The surface covered by the binder lay on a DUF2750 domain-containing protein from Alteromonadales, where a helical stretch and neighbouring loops formed a hydrophobic patch with polar edges. The binder was a nanobody (VHH). All structures and effects on binding described here were computed, and none was tested experimentally.

Target sequence: MSELTEKQIAAIDSMSDQVRFDHLLKNIKQQQSVWTLANDSGCLLIDTGEEQCLLLFSHEQLAAYWGAQEHQEFQPLEIQLSVFTEKWLPGMANDGFYLACQPNLQGEAFVESPTEFAASFI

Starting nanobody sequence: EVQLVESGGGLVQPGGSLTLSCAASGVTFDNYVMAWYRQAPGKKRELVAGVDSDGSTDYMDSVKGRFTISRDNAKNSVYLQMNSLRAEDTAVYYCAASFELGKAEFYWGQGTLVTVSS

A model of the two together, with the target as the first chain:
Amino acid sequence: MSELTEKQIAAIDSMSDQVRFDHLLKNIKQQQSVWTLANDSGCLLIDTGEEQCLLLFSHEQLAAYWGAQEHQEFQPLEIQLSVFTEKWLPGMANDGFYLACQPNLQGEAFVESPTEFAASFI
Amino acid sequence: EVQLVESGGGLVQPGGSLTLSCAASGVTFDNYVMAWYRQAPGKKRELVAGVDSDGSTDYMDSVKGRFTISRDNAKNSVYLQMNSLRAEDTAVYYCAASFELGKAEFYWGQGTLVTVSS
């Protein structure tokens, strides 16, 4: 598990949505975990109209930095990749939730369904 | 319109029994870990019992042997049988659904009050 520098965080933030998505997949496969934001009441979900998205980050520092902008009551939550793919993704697909993958600080992200996301790991 | 609705709470004497029920609507919970939490006045909400999608159960130490969690997927419901109740079991009990026990829950019920008092 590696810690990101401020320069690396800024570089990731400047990437396109697709490049940040590819960066997310590479890192979570290597580290075998993924980060989201949560509190005692549950996970942070971002409503994009008729879709609700769970936020995904490759690193704790990215989740913390993003959450500090407007969601200070939420903290980073680490999910083991096997648990995420075996338990979270099927339930989210059943409920119609989507994934916002490695959002930048402007709130832009590659949005993907749980089914399509799961395909990246088989 | 996903809802978890608890029922079965009330006033009971020490040593008594209650059965709590949680009915889910708007989504099928076959793939969820279903859990009961409780929150006493001035205390943090705490995990009481959980049952995963394959039926495996887990309990906090203070309720082992007294409480039994079960699920009926055909009725989209989960139950908590509470026996040998003690004053320290007094709390609002919440039904919850998650993908991993003790992690951020996706759905919560409104709660049902259990009061254990002589």
């Amino acid at each position: 598990m590696s810690e990101l520098t401020e320069k690396q965080i800024a570089a990731i933030d400047s990437m396109s949505d697709q490049v940040r998505f590819d960066h997310l997949l590479k890192n979570i496969k290597q580290q075998q975990s993924v980060w989201t934001l949560a509190n005692d009441s549950g996970c942070l979900l971002i409503d994009t109209g008729e879709e609700q998205c769970l936020l995904l980050f490759s690193h704790e520092q990215l989740a913390a930095y993003w959450g500090a902008q407007e969601h200070q009551e939420f903290q980073p939550l680490e999910i083991q990749l096997s648990v995420f793919t075996e338990k979270w993704l099927p339930g989210m697909a059943n409920d119609g939730f989507y994934l916002a993958c490695q959002p930048n600080l402007q709130g832009e992200a590659f949005v993907e369904s749980p089914t399509e996301f799961a395909a990246s790991f088989i | 319109e996903v809802q978890l609705v608890e029922s079965g709470g009330g006033l009971v004497q020490p040593g008594g029994s209650l059965t709590l029920s949680c009915a889910a609507s708007g989504v099928t919970f076959d793939n969820y870990v279903m859990a009961w939490y409780r929150q006493a006045p001035g205390k943090k909400r705490e995990l009481v019992a959980g049952v995963d999608s394959d039926g495996s159960t887990d309990y906090m130490d203070s309720v082992k042997g007294r409480f039994t969690i079960s699920r009926d997927n055909a009725k989209n419901s989960v139950y908590l049988q509470m026996n040998s109740l003690r004053a320290e079991d007094t709390a609002v009990y919440y039904c919850a659904a998650s993908f991993e026990l003790g992690k951020a829950e996706f759905y919560w019920g409104q709660g049902t009050l259990v009061t254990v008092s002589s």

Residues were numbered sequentially along each chain, without an antibody scheme. Initially, the nanobody's CDR3 laid Phe99, Phe106 and Tyr107 over the patch, CDR1 met target Asn94 and Asp95, and framework Trp108 hydrogen-bonded to the backbone of target Ser41.

The first step was Phe99Leu/Lys103Arg/Phe106Leu. Phe99 had rested on target Trp88, Gly91 and Met92, and Phe106 on Cys43, Trp88 and Met92, while the binder's Lys103 had no steady partner. Predicted binding showed a loss relative to the start. No reliable pose emerged, and the three effects could not be separated.

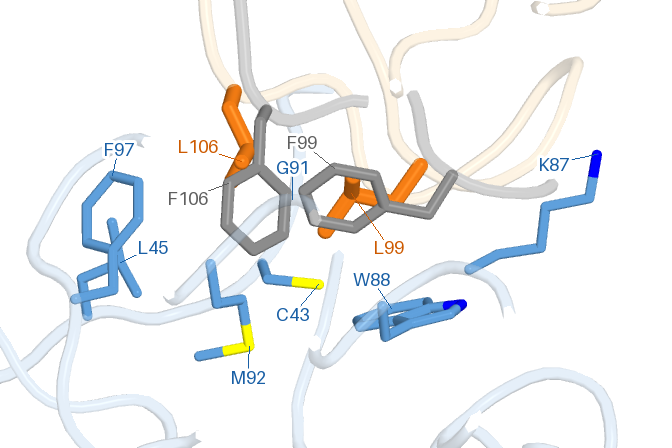
Phe99Leu/Phe106Leu (old side chains gray, new orange) beside target Cys43, Trp88 and Met92 (blue). Each close-up shows one of several predicted models, with close polar atoms joined by dashes; the discussion ignores those that don't recur across predictions.

Phe99Leu alone removed the ring lying against target Trp88, Gly91 and Met92. Computed against the start, the outcome was negative for binding. The pose was uncertain, but leucine probably covered this helical face less well.

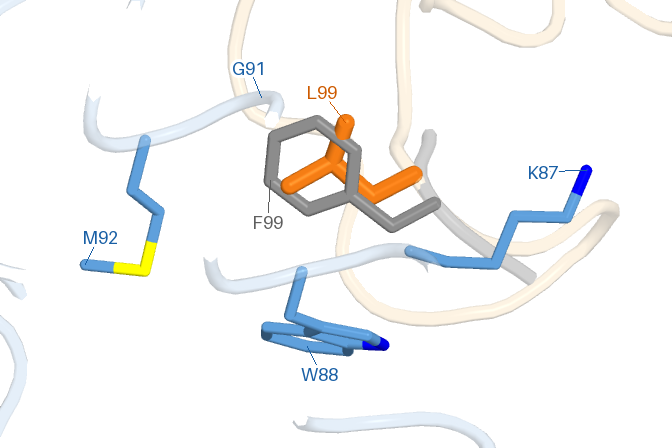
Phe99Leu beside target Trp88, Gly91 and Met92.

Phe106Tyr added a hydroxyl to the ring touching target Cys43, Trp88 and Met92. Predicted affinity declined. No dependable pose resulted, though burying a polar group among hydrophobic residues may have been costly.

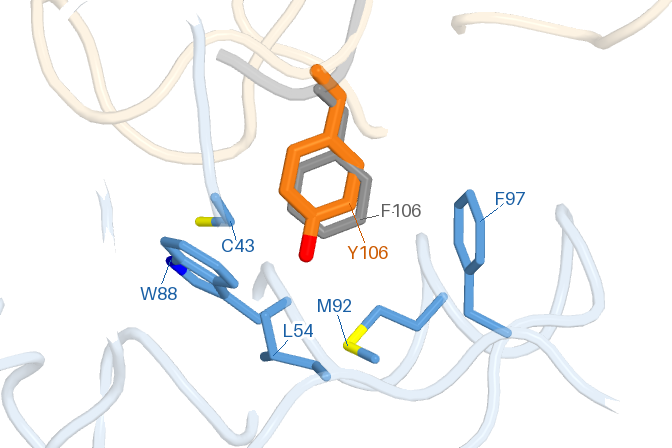
Phe106Tyr beside target Cys43, Trp88 and Met92.

Phe99Leu/Phe106Tyr/Tyr107Asn combined those two mutations with removal of the ring resting on target Phe97. Modelled binding showed a loss relative to the start. The complex was poorly defined, and Asn107's own contribution remained unknown.

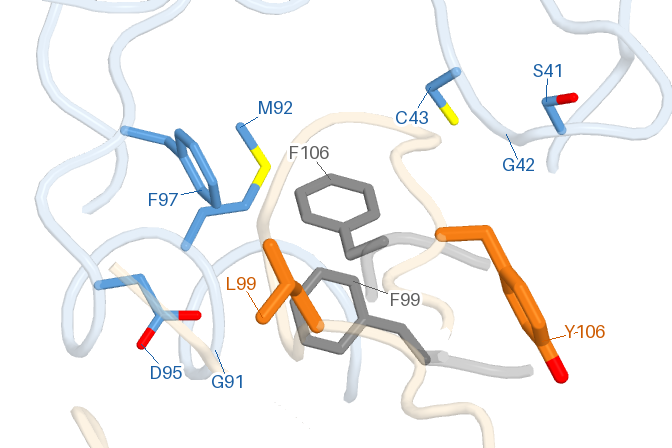
Phe99Leu/Phe106Tyr, overlaid on the earlier pose, near target Cys43, Met92 and Phe97.

Ala104Gly removed a CDR3 methyl group from a residue that grazed target Ala38, Gly42, Cys43, Leu77 and Trp88. The computed outcome was positive for binding, and the mutation was carried forward. Gly104 formed a backbone-to-backbone hydrogen bond with target Cys43, and Lys103 settled against target Leu77. Glycine's small size and flexibility probably let the loop approach more closely.

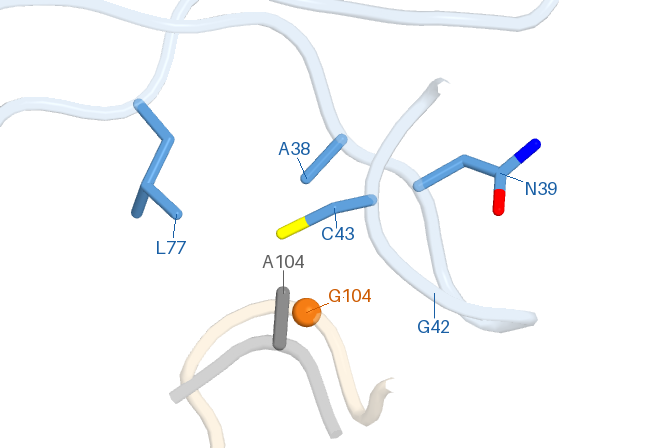
Ala104Gly beside target Gly42, Cys43 and Leu77.

Phe99Leu/Phe106Asn replaced the ring on the target helix and the ring that now lay against target Leu45, Trp88 and Phe97. Predicted affinity declined steeply from the best design so far. No pose was trustworthy, plausibly because too much hydrophobic contact had gone.

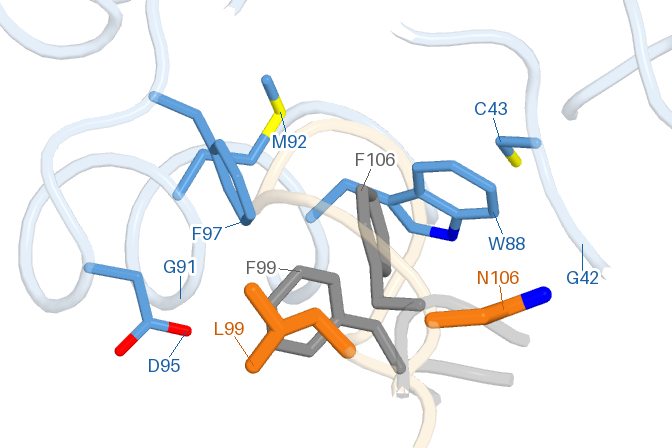
Phe99Leu/Phe106Asn, overlaid on the earlier pose, near target Trp88, Met92 and Phe97.

Phe99His/Lys103Met/Glu105Tyr altered residues touching, respectively, the target's helix, its Leu77 and, lightly, its Ser41 to Cys43 loop. Modelled binding showed a large loss. Without a settled pose, no single mutation could be blamed.

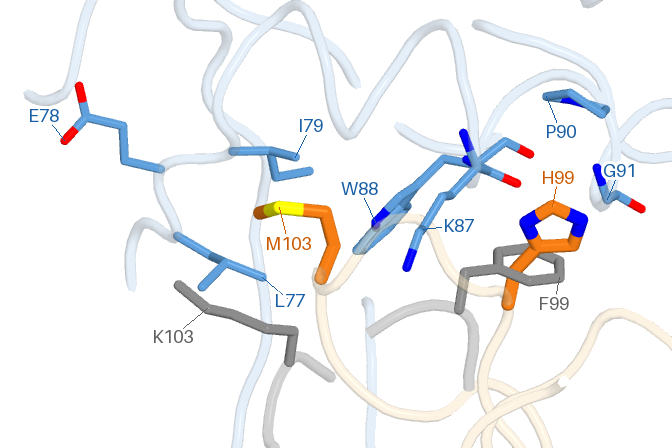
Phe99His/Lys103Met, overlaid on the earlier pose, near target Leu77, Trp88 and Gly91.

Val27Phe/Phe106Arg enlarged a CDR1 residue that brushed target Asp95 and put a charge where the ring had met target Leu45, Trp88 and Phe97. The computed outcome was strongly negative for binding. The nanobody could not be placed reliably; arginine probably suited the nonpolar site poorly.

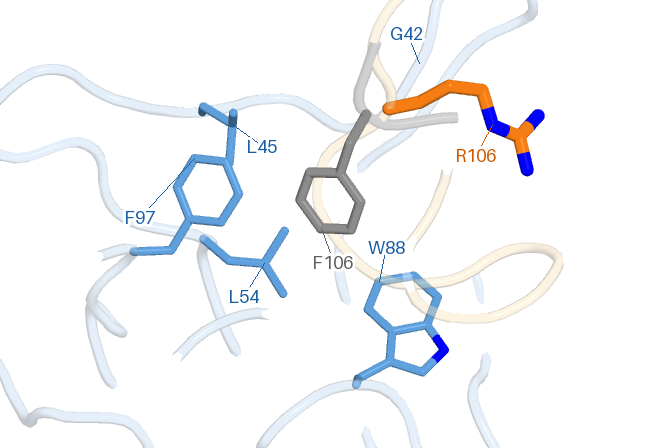
Phe106Arg, overlaid on the earlier pose, near target Leu45, Trp88 and Phe97.

Phe106Leu alone exchanged that same ring for a smaller, branched hydrophobic side chain. Predicted affinity fell sharply. The pose was unresolved, but the result suggested that hydrophobicity was insufficient here without a suitable shape or reach.

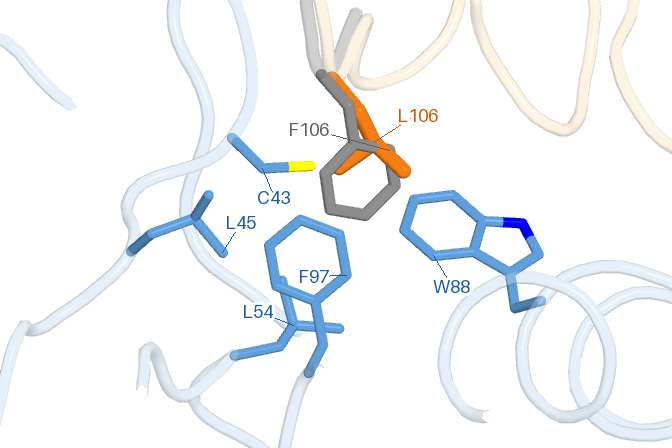
Phe106Leu beside target Leu45, Trp88 and Phe97.

Asn31Leu/Glu100Asp/Phe106Leu added mutations at two marginal contacts, CDR1 Asn31 near target Asn94 and CDR3 Glu100 near target Ile79, Val83 and Trp88. Modelled binding showed a large loss against the best design so far. No convincing pose appeared, and Phe106Leu alone could have accounted for the result.

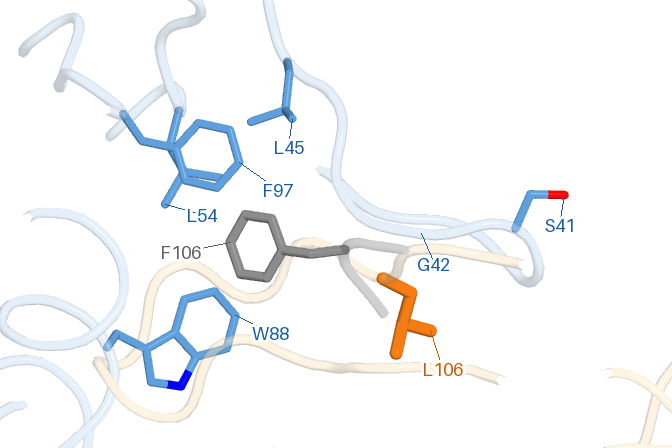
Phe106Leu, overlaid on the earlier pose, near target Leu45, Trp88 and Phe97.

Phe99Arg/Glu100Gln/Tyr107Glu put charges in place of the rings on the target's helix and its Phe97, and neutralized the lightly engaged glutamate. The computed outcome was strongly negative for binding. The geometry was indeterminate, but trading aromatic packing for charge was a likely cause.

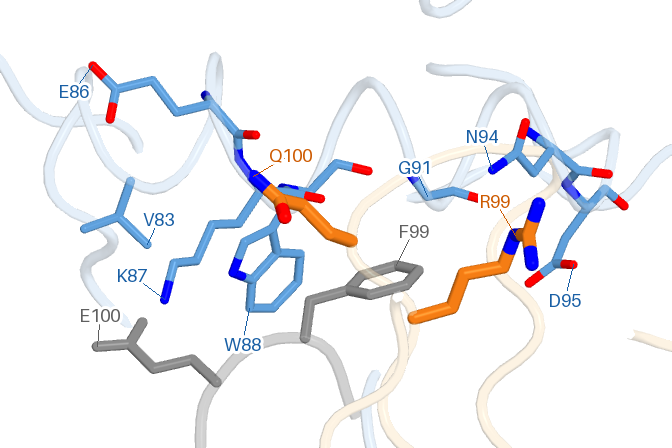
Phe99Arg/Glu100Gln, overlaid on the earlier pose, near target Val83, Trp88 and Gly91.

Tyr32Lys/Phe106Met replaced a CDR1 tyrosine that touched and hydrogen-bonded to target Asp95, along with the ring on target Leu45, Trp88 and Phe97. Predicted affinity improved, and both mutations were kept. Lys32 formed a salt bridge with target Asp95, while Met106 fitted against target Cys43, Leu45 and Phe97. Elsewhere, CDR2 Asp52 gained a salt bridge to target Lys87, Phe99 reached target Phe97, and Glu100 hydrogen-bonded to target Trp88. Flexible, unbranched methionine may have allowed the interface to settle, although neither mutation was examined alone.

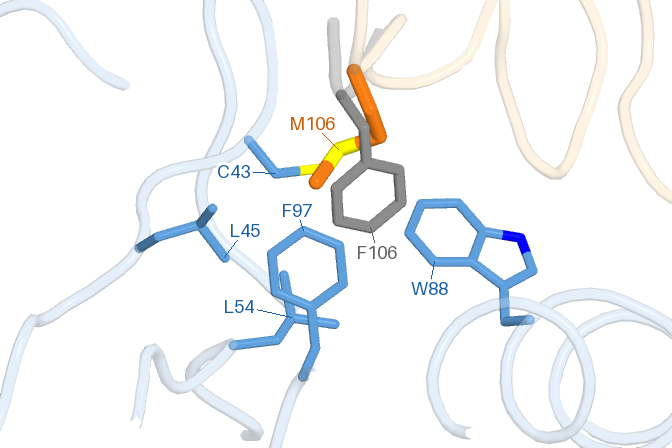
Phe106Met beside target Cys43, Leu45 and Phe97.

Asn31Ser/Lys32Tyr/Glu105Pro returned tyrosine in place of the lysine paired with target Asp95. Asn31 had only skimmed target Pro90, Gly91 and Asn94, as Glu105 had target Ser41 and Gly42. Modelled binding showed a gain, and this became the best design so far. Ser31 hydrogen-bonded to target Asn94, Tyr32 recovered its original contacts, and Pro105 made a main-chain hydrogen bond with target Cys43. The binder's Thr28 gained packing on target Asn94 and hydrogen bonds to target Asp95, which lost its bond to binder Tyr107. Proline may have stiffened CDR3 while serine helped seat CDR1, but their contributions were not separated.

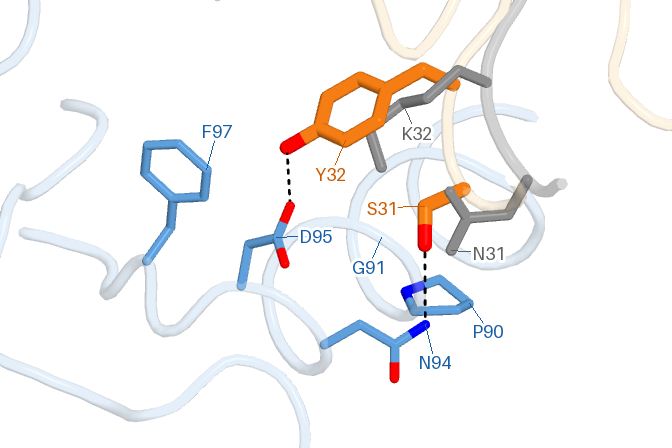
Asn31Ser/Lys32Tyr beside target Gly91, Asn94 and Asp95.

Ser31Asn/Lys103Arg/Gly104Ala changed the serine bonded to target Asn94, the lysine contacting target Leu77 and the Glu78 backbone, and the glycine beside target Gly42 and Cys43. The computed outcome was negative for binding. Arg103 preserved lysine's contacts, whereas Asn31 lay on target Gly91 and Ala104 on target Gly42. Pro105 lost its backbone bond, and Phe99 and Glu100 lost packing on target Phe97 and Trp88, respectively. The restored methyl may have displaced the loop, consistent with the earlier Ala104Gly step.

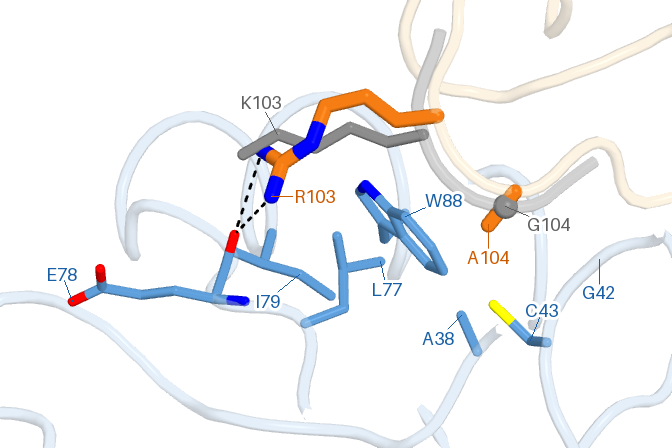
Lys103Arg/Gly104Ala beside target Gly42, Leu77 and Glu78.

Ser31Tyr/Glu100Phe/Pro105Thr replaced the hydrogen-bonding partners of target Asn94, Trp88 and Cys43, respectively. Predicted affinity declined greatly. No credible pose remained, perhaps reflecting added bulk and lost polar contacts together.

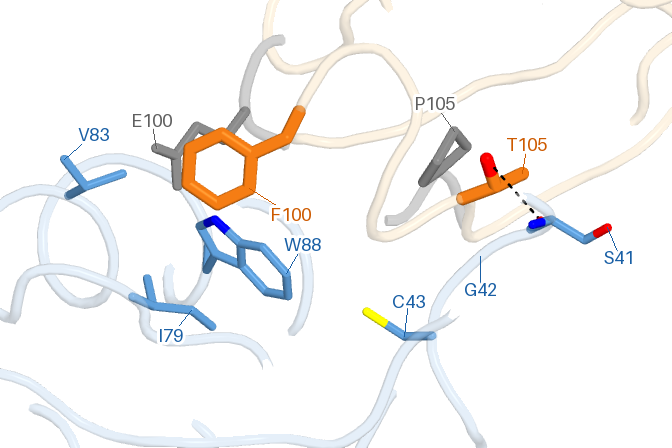
Glu100Phe/Pro105Thr beside target Cys43, Val83 and Trp88.

Asp52Ala/Glu100Asn removed two negative charges, one paired with target Lys87 and the other on the side chain contacting target Val83 and Trp88. Modelled binding showed a large loss. The pose was unreliable, but the result suggested that at least one of these acidic residues mattered.

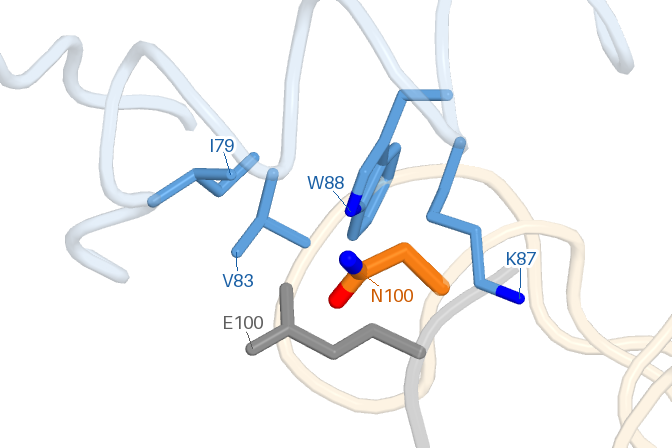
Glu100Asn, overlaid on the earlier pose, near target Val83, Lys87 and Trp88.

Met106Arg introduced a charge where methionine lay against target Cys43, Leu45 and Phe97. Computed against the best design so far, the outcome was strongly negative for binding. Arginine instead touched target Ser41 and hydrogen-bonded to the target backbone at Asn39, Asp40 and Ser41, while Pro105 lost its bond. These polar contacts apparently could not repay the abandoned hydrophobic packing.

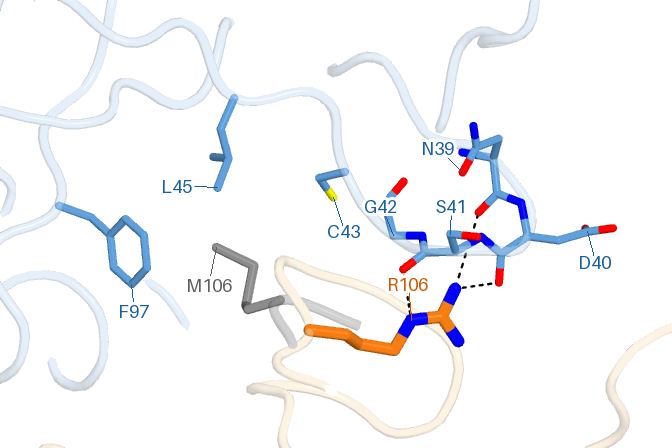
Met106Arg beside target Asn39, Asp40, Ser41 and Leu45.

Gly104Tyr placed a large ring where glycine had lightly touched target Gly42, Cys43, Leu77 and Trp88. Predicted affinity dropped steeply. Tyrosine contacted target Ala38, Asn39, Asp40, Gly42 and Leu77, but Phe99 left target Phe97, Lys103 left target Leu77, and the Pro105 bond disappeared. The ring probably wedged CDR3 out of position.

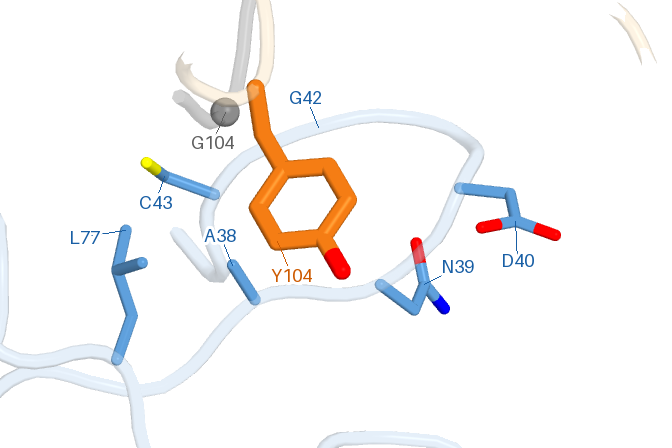
Gly104Tyr beside target Ala38, Gly42 and Leu77.

Met106Tyr substituted a rigid ring for the flexible chain on target Cys43, Leu45 and Phe97. Modelled binding showed a large loss. Tyrosine met target Cys43, Leu45 and Trp88, and binder Ser53 gained a hydrogen bond to target Lys87. However, Phe99 lost contact with target Phe97 and Pro105 lost its backbone bond, again suggesting a displaced loop.

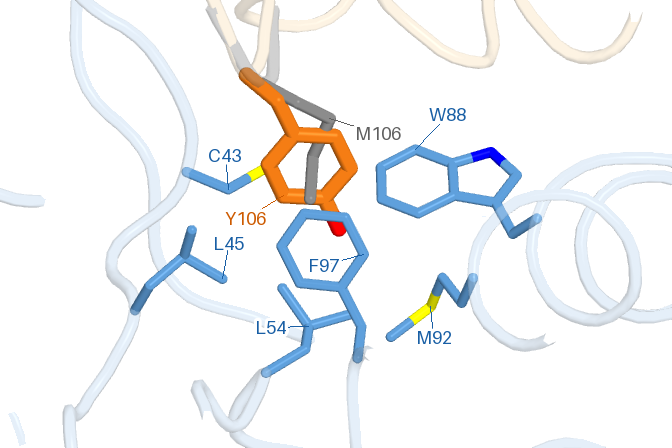
Met106Tyr beside target Cys43, Leu45, Trp88 and Phe97.

The best design overall carried Asn31Ser/Ala104Gly/Glu105Pro/Phe106Met. It ranked far above the start in predicted binding, although its interface was modelled with only moderate confidence.

Final nanobody sequence: EVQLVESGGGLVQPGGSLTLSCAASGVTFDSYVMAWYRQAPGKKRELVAGVDSDGSTDYMDSVKGRFTISRDNAKNSVYLQMNSLRAEDTAVYYCAASFELGKGPMYWGQGTLVTVSS

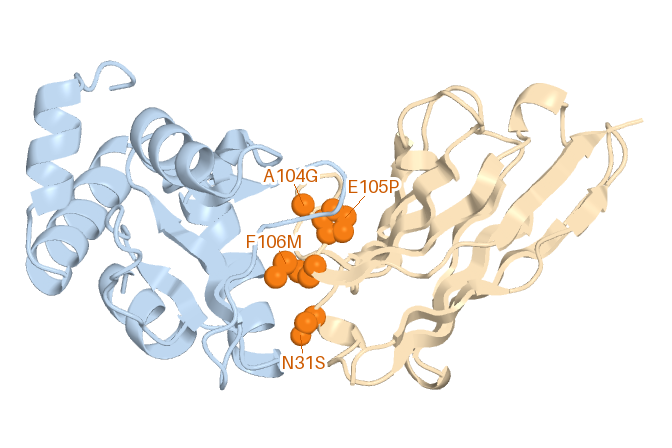
The final complex, with the target pale blue, the nanobody pale orange and side chains differing from the start as orange spheres.

Taken together, the predictions favored a hydrophobic CDR3 centre, with Phe99 against target Trp88, Gly91, Met92 and Phe97, Met106 against target Cys43, Leu45 and Phe97, and Tyr107 also on target Phe97. They favored glycine at binder position 104, in a loop close enough for Pro105 to bond to the backbone of target Cys43. Around this centre, the preferred design matched Thr28, Ser31 and Tyr32 to target Asn94 and Asp95, and acidic Asp52 and Glu100 to target Lys87 and Trp88, with Lys103 along target Leu77 and Trp108 at target Ser41, although none of these peripheral roles was isolated. The predictions disfavored replacing Phe99, adding bulk at 104, placing leucine, tyrosine or arginine at 106, and removing both acidic residues. New contacts were not expected to help when they cost the close fit of the CDR3 backbone.